# Designing a minibinder against a Methylobacterium metallophosphoesterase

Target, a Methylobacterium metallophosphoesterase: MTTFFTADTHFFHAGVLRMSDRPFVDIAEHNELLVQSWNAVVGPRDEVWHLGDFGMGGTPEQYAALFKRLRGRKYLVRGNHDRTKTTSLGWHEQHELVSRRIEGQRVILCHYPMRAWVGAWRGSIQLFGHTHGLLPDTSQSCDVGVDRWSYRPVTLGEIRERLAATTDQPEEKVRGAALEAEDDGEG

Starting minibinder: SSLDEYYLKIRVVFKKLAKELKEPKVKALAKKLAKMSPAELDKYFIKAKHDIVFMQLQEEAYDRYDV

In silico complex, binder last:
Amino acid sequence: MTTFFTADTHFFHAGVLRMSDRPFVDIAEHNELLVQSWNAVVGPRDEVWHLGDFGMGGTPEQYAALFKRLRGRKYLVRGNHDRTKTTSLGWHEQHELVSRRIEGQRVILCHYPMRAWVGAWRGSIQLFGHTHGLLPDTSQSCDVGVDRWSYRPVTLGEIRERLAATTDQPEEKVRGAALEAEDDGEG
Amino acid sequence: SSLDEYYLKIRVVFKKLAKELKEPKVKALAKKLAKMSPAELDKYFIKAKHDIVFMQLQEEAYDRYDV
């Protein structure tokens, strides 16, 4: 059993092809490739955390049919565009913000990138979507959206590998290292 | 193509929003985009994907018409 993360699939959302420069001729090709890419890495007994913006447009019937094709036990962290067509699907859990220990790693899951999160100075990682690859990762925060990951879900191992190549620290850690006048003056 | 069909559909929505919206900048953009061909809309979507007024218009289209 492996746990995967993804976000911003935007199933059925034809506009995303231009808004996020997704290289597909139409929304049908887009949806099909994203389903195939998901199922190429996710097994039937694996877990997937979808960090929001599952789909926009389409009919409830289309959402249900597509969702059934996606392998694994699925968890949702809701984005601002996740409405009844998405939230009515067979998600194992739904949240807006959640802290979870997964494979020995504390992860903070939210659709949005956070400036500060619990346990950052103790090595917790913030995983997010929403920004479609436009917000740089830090050494402890990562966009798990499909735009950053070849349109497929990713493991913590893959995330950690990318973060290890990132030198920018979370804002809270940079601020904590900042010179404080009273501490320095007492010194 | 399915993108042309999408643009024809959302152009109809922009025409409706131009009548419904109150905020002058968003209303004016809806009026402008409602008159564009699918090819013109395609270029505009690429060019303006990060424009705040355009993003607000898209949110209105989604909120009211699921487009």
């Amino acid at each position: 059993m492996t746990t995967f993360f993804t976000a911003d699939t935007h199933f059925f959302h034809a506009g995303v092809l231009r808004m996020s420069d997704r290289p597909f001729v139409d929304i049908a090709e887009h949806n099909e490739l994203l389903v195939q890419s998901w199922n190429a890495v996710v097994g039937p007994r694996d877990e997937v955390w979808h960090l929001g913006d599952f789909g926009m447009g389409g009919t409830p019937e289309q959402y249900a049919a597509l969702f059934k094709r996606l392998r694994g036990r699925k968890y949702l962290v809701r984005g601002n565009h996740d409405r009844t067509k998405t939230t009515s699907l067979g998600w194992h859990e739904q949240h807006e913000l959640v802290s979870r220990r997964i494979e020995g790693q504390r992860v903070i899951l939210c659709h949005y990138p956070m400036r500060a999160w619990v346990g950052a100075w103790r090595g917790s990682i913030q995983l997010f979507g929403h920004t479609h690859g436009l917000l740089p990762d830090t050494s402890q925060s990562c966009d798990v959206g499909v735009d950053r990951w070849s349109y497929r879900p990713v493991t913590l191992g893959e995330i950690r590998e990318r973060l290890a190549a990132t030198t920018d620290q979370p804002e809270e850690k940079v601020r904590g290292a900042a010179l404080e006048a009273e501490d320095d003056g007492e010194g | 193509s399915s993108l042309d069909e999408y643009y024809l559909k959302i152009r109809v929505v922009f025409k409706k929003l131009a009548k419904e919206l109150k905020e002058p900048k968003v209303k004016a953009l809806a009026k402008k985009l409602a008159k564009m061909s699918p090819a013109e809309l395609d270029k505009y979507f690429i060019k303006a994907k990060h424009d705040i007024v355009f993003m607000q218009l898209q949110e209105e289209a989604y909120d009211r018409y699921d487009v």

All structures and effects described here are a model's predictions, and none has been verified by experiment.

## 1. D42E/H50W

The mutant D42E/H50W is predicted to diminish binding sharply. In helix 3, E42 keeps aspartate's salt bridge to target R18, and in the following loop W50 still touches target L134. However, binder F54 loses contact with target M19. The two larger side chains may shift the fit, though neither can be blamed alone.

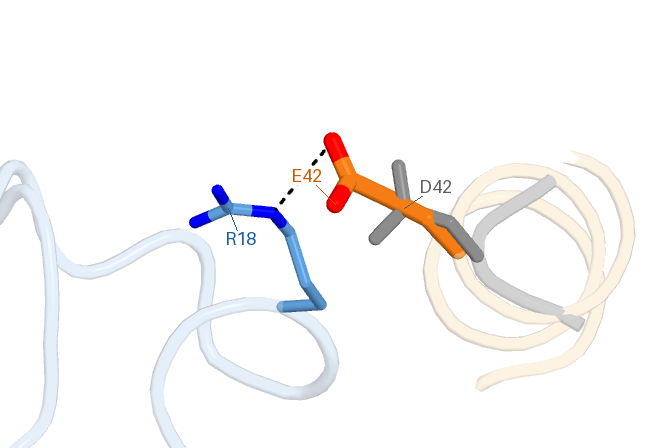
D42E beside target R18, with the old side chain in gray, the new one in orange and target residues in blue. Only one of the repeated predictions is pictured each time, with dashes for its possible hydrogen bonds; only those that persist from model to model count as bonds in the text.

## 2. K43E

K43E leaves predicted binding about the same. Neither side chain at this helix 3 position holds a contact with the target, which probably explains why a charge reversal is tolerated. Nearby, binder F45 comes to rest against target R18, without evident benefit. The starting design remains the parent.

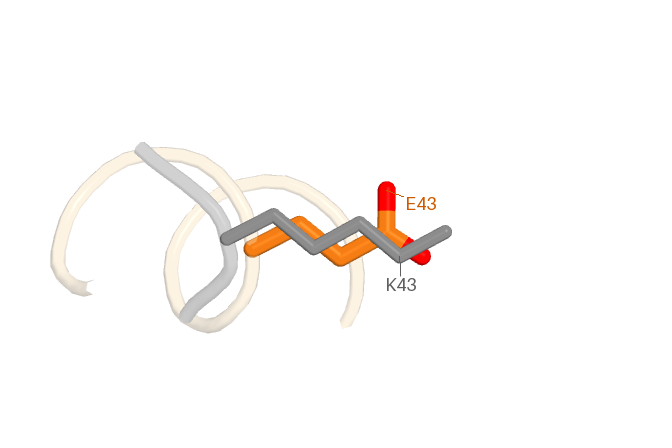
K43E, with no target residue close enough to draw.

## 3. D42W/D63E

A steep fall in binding is predicted for D42W/D63E. In the parent, D42 pairs with target R18, and D63 in helix 4 pairs with target R83. The mutant has no reliable docked position, so its contacts cannot be read. Tryptophan cannot form a salt bridge, making it a plausible culprit, but the mutations are not separated.

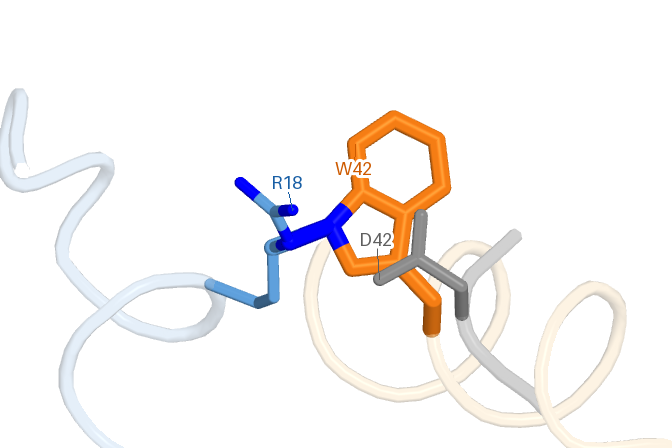
D42W near target R18.

## 4. L3E

On its own, L3E is predicted to diminish binding greatly. The parent's leucine, in helix 1, lies against target A14, and with glutamate the binder can no longer be placed with confidence. A small nonpolar surface such as alanine offers a carboxylate little in return for shedding water, which suggests a preference for hydrophobic side chains here.

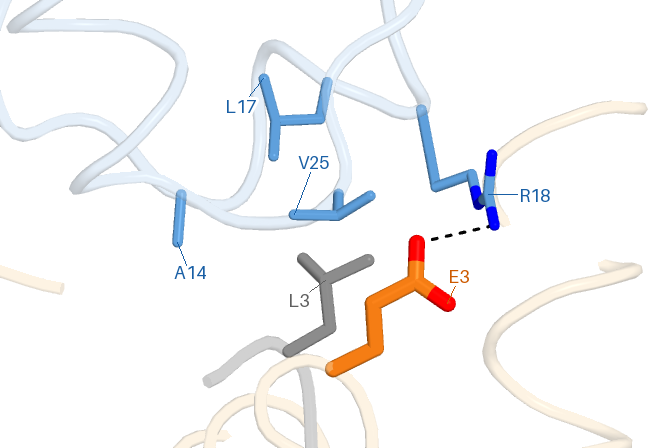
L3E among target A14, L17, R18 and V25.

## 5. K49R

With K49R, predicted binding is essentially unchanged. The loop lysine touches target M19 and forms a salt bridge with target D21, while arginine keeps only the M19 contact. That particular salt bridge therefore seems to contribute little. The parent keeps its lysine.

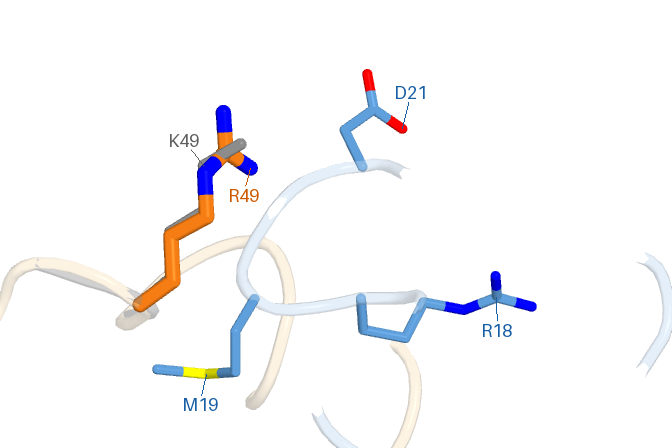
K49R with target R18, M19 and D21.

## 6. L3D/I46L

Together, L3D/I46L are predicted to diminish binding. D3 still meets target A14, reaches target D26 and I27, and hydrogen-bonds to the I27 backbone. In helix 3, L46 touches target R18 as isoleucine did. The extra contacts may not repay the cost of putting an acid beside both a nonpolar patch and another acid, although I46L could also contribute.

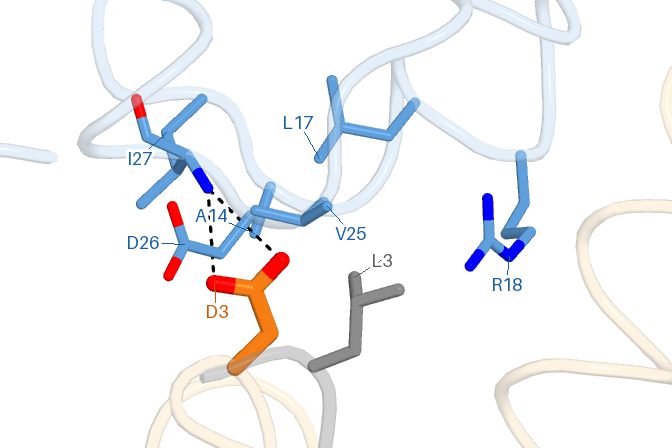
L3D surrounded by target A14, L17, R18, V25, D26 and I27.

## 7. I46V/E59Y

Binding is expected to weaken with I46V/E59Y. The shorter valine only grazes target R18, and Y59 in helix 4 gives up glutamate's hydrogen bond to target H81 without finding a new partner. Binder F54 also leaves target M19, and binder Y62 leaves target R83. A new hydrogen bond from binder D66 to the target G57 backbone apparently does not compensate.

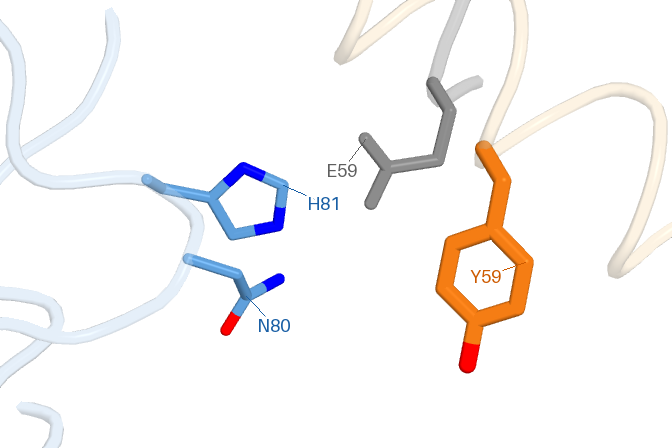
E59Y near target N80 and H81.

## 8. A48N/M55R

A48N/M55R is predicted to boost binding. Position 48 in helix 3 stays clear of the target, but R55 in helix 4 rests against target M19, where methionine had no lasting contact. Binder F45 gains contact with target R18, and binder K49 fits more closely against target D21, while the salt bridge from binder D63 to target R83 disappears.

Arginine's long hydrocarbon stem may help cover M19, though the credit belongs to the pair. This mutant becomes the parent.

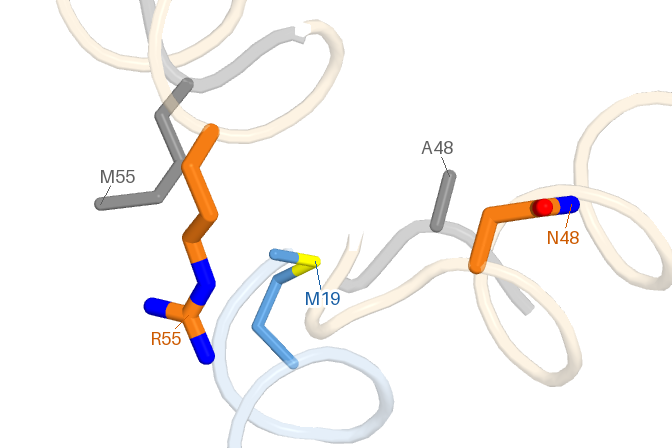
M55R and A48N, shown with target M19.

## 9. Q58M

The model predicts that Q58M boosts binding. The local contact does not explain this, since methionine in helix 4 only brushes target M19, which glutamine touched more fully. Further along, binder Y62 gains contact with target H13 while losing its hydrogen bond to the target H81 backbone, and the backbone of binder V67 hydrogen-bonds to H13. The gain may come from a reseating of the binder's C-terminal end. Q58M is carried forward in the new parent.

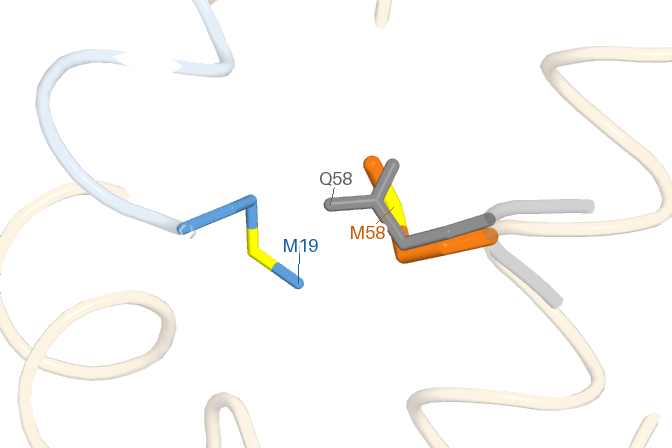
Q58M next to target M19.

## 10. F45G/R64F

F45G/R64F is predicted to diminish binding severely. The parent's F45 spans target R18 and M19, and glycine loses both contacts. Position 64 in helix 4 engages the target neither before nor after. Loss of the ring is the likelier cause, perhaps compounded by glycine's tendency to destabilize helices, but an effect of R64F is not excluded.

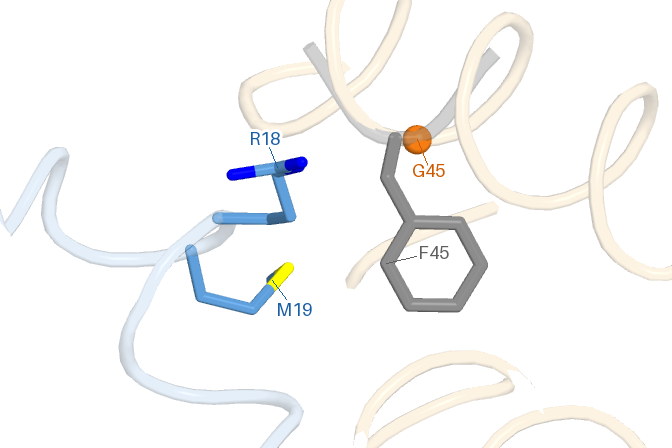
F45G facing target R18 and M19.

## 11. Y7R

For Y7R, the prediction is a large loss of binding. The helix 1 tyrosine lightly touches target R18, whereas arginine presses against it and brings two positive charges together. Binder L3 also loses target A14. Repulsion probably dislodges this end of the helix, so closer contact need not be favorable.

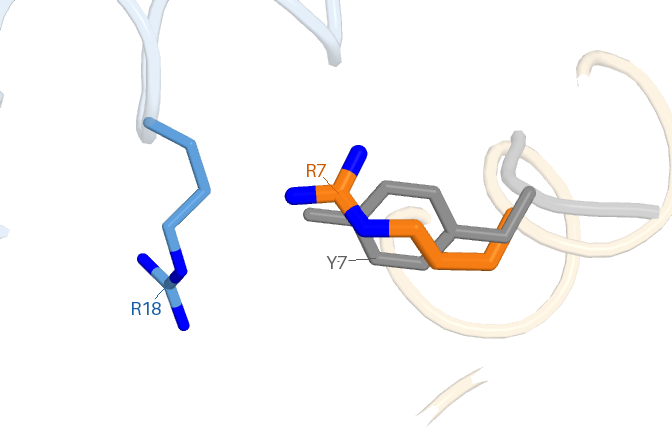
Y7R alongside target R18.

## 12. S2R/L3E

Relative to the parent, S2R/L3E is predicted to diminish binding. In helix 1, S2 hydrogen-bonds to the target I27 backbone, and L3 lies against target A14 and L17. Neither replacement keeps a stable contact. This agrees with the earlier acidic substitutions at position 3, although the contacts do not explain why the penalty is milder than for L3E alone in the earlier parent.

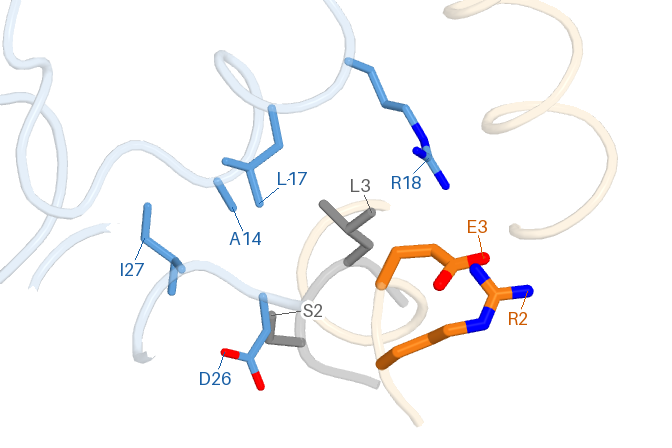
L3E and S2R with target A14, L17, R18, D26 and I27.

## 13. S2I/D63E

Predicted binding drops with S2I/D63E. Isoleucine touches target V25 and D26 but has no hydroxyl to bond with the target I27 backbone. E63 keeps the hydrogen bond from its own backbone to target R83 and adds a salt bridge. That gain is not enough, which hints that serine's hydrogen bond matters more, though neither serine replacement is tested alone.

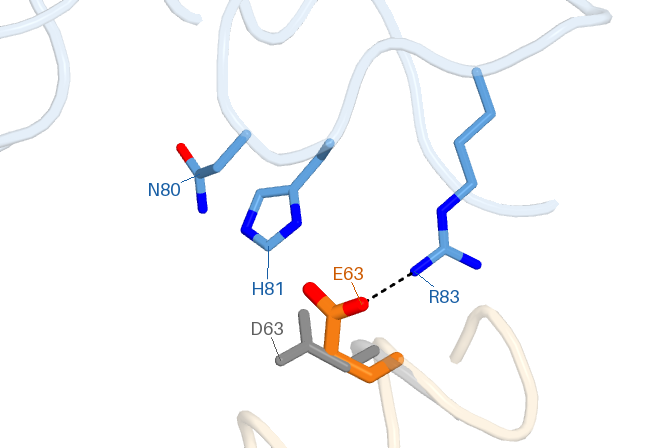
D63E near target N80, H81 and R83.

## 14. F45N/Y62H

The pair F45N/Y62H is predicted to diminish binding considerably. N45 scarcely reaches target R18 and loses target M19. H62 keeps target M56 and H81 and adds a hydrogen bond from its backbone to target R83, but loses target H13. Binder D42 also fits less closely against R18, and binder F54 leaves M19. Smaller, more polar side chains seem to cover these patches poorly.

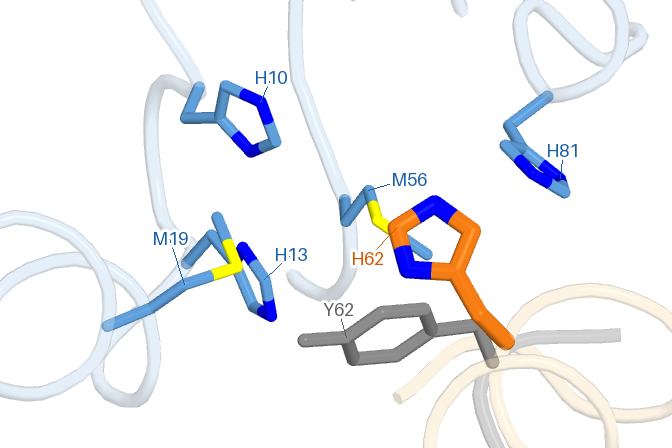
Y62H among target H10, H13, M19, M56 and H81.

## 15. D42Q/D66N

Much weaker binding is predicted for D42Q/D66N. Q42 touches target R18 without a salt bridge, and binder F45 loses R18. In the C-terminal loop, D66 rests on target M56, hydrogen-bonds to the target G57 backbone and pairs with target K85. N66 merely skims these residues and target R83. Since the amides are similar in size to the acids, lost charge is the likely cause, with each position's share unknown.

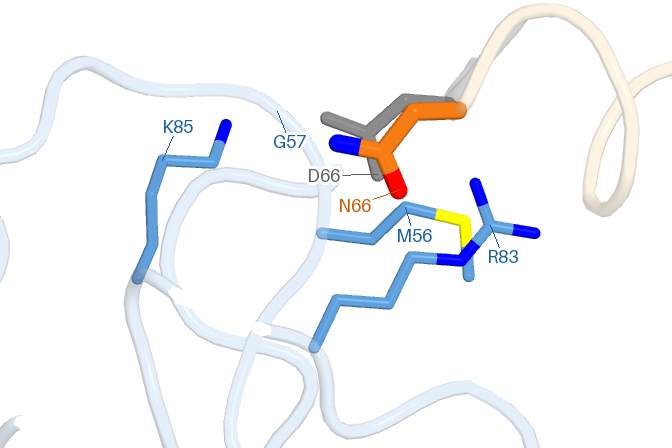
D66N with target M56, G57, R83 and K85.

## The best design and what the target wants

The best design carries A48N/M55R/Q58M. It has a confidently modelled interface and is predicted to bind far better than the starting design.

Final minibinder: SSLDEYYLKIRVVFKKLAKELKEPKVKALAKKLAKMSPAELDKYFIKNKHDIVFRQLMEEAYDRYDV

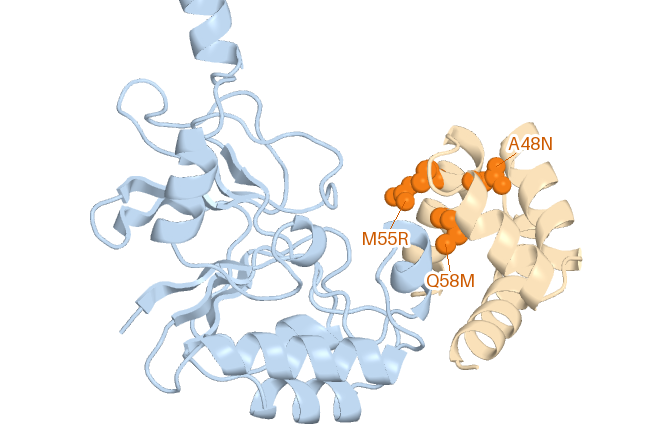
The final complex, with the target in pale blue, the binder in pale orange and side chains that differ from the start as orange spheres.

The predictions favor broad coverage of target R18 and M19. Binder D42 supplies a short acid for R18, I46 adds hydrophobic contact, and aromatic F45 spans both residues. Binder K49, F54 and R55 surround M19, with M58 at the edge.

At the binder's N-terminus, they favor a small hydrogen-bonding residue at position 2 for the target I27 backbone and a hydrophobic one at position 3 for target A14 and L17, with Y6 covering target A14 and G15. At the C-terminus, they favor a large aromatic at 62 for target H13, M56 and H81, and an acid at 66 for target K85. The backbones of binder D63 and V67 add hydrogen bonds to target R83 and H13.

The predictions argue against an acid at binder position 3 and a positive charge at 7. From paired mutations, and so less certainly, they also discourage shrinking the rings at 45 and 62, neutralizing the acids at 42 and 66, or lengthening residue 42. Salt bridges to target D21 and R83 appear dispensable.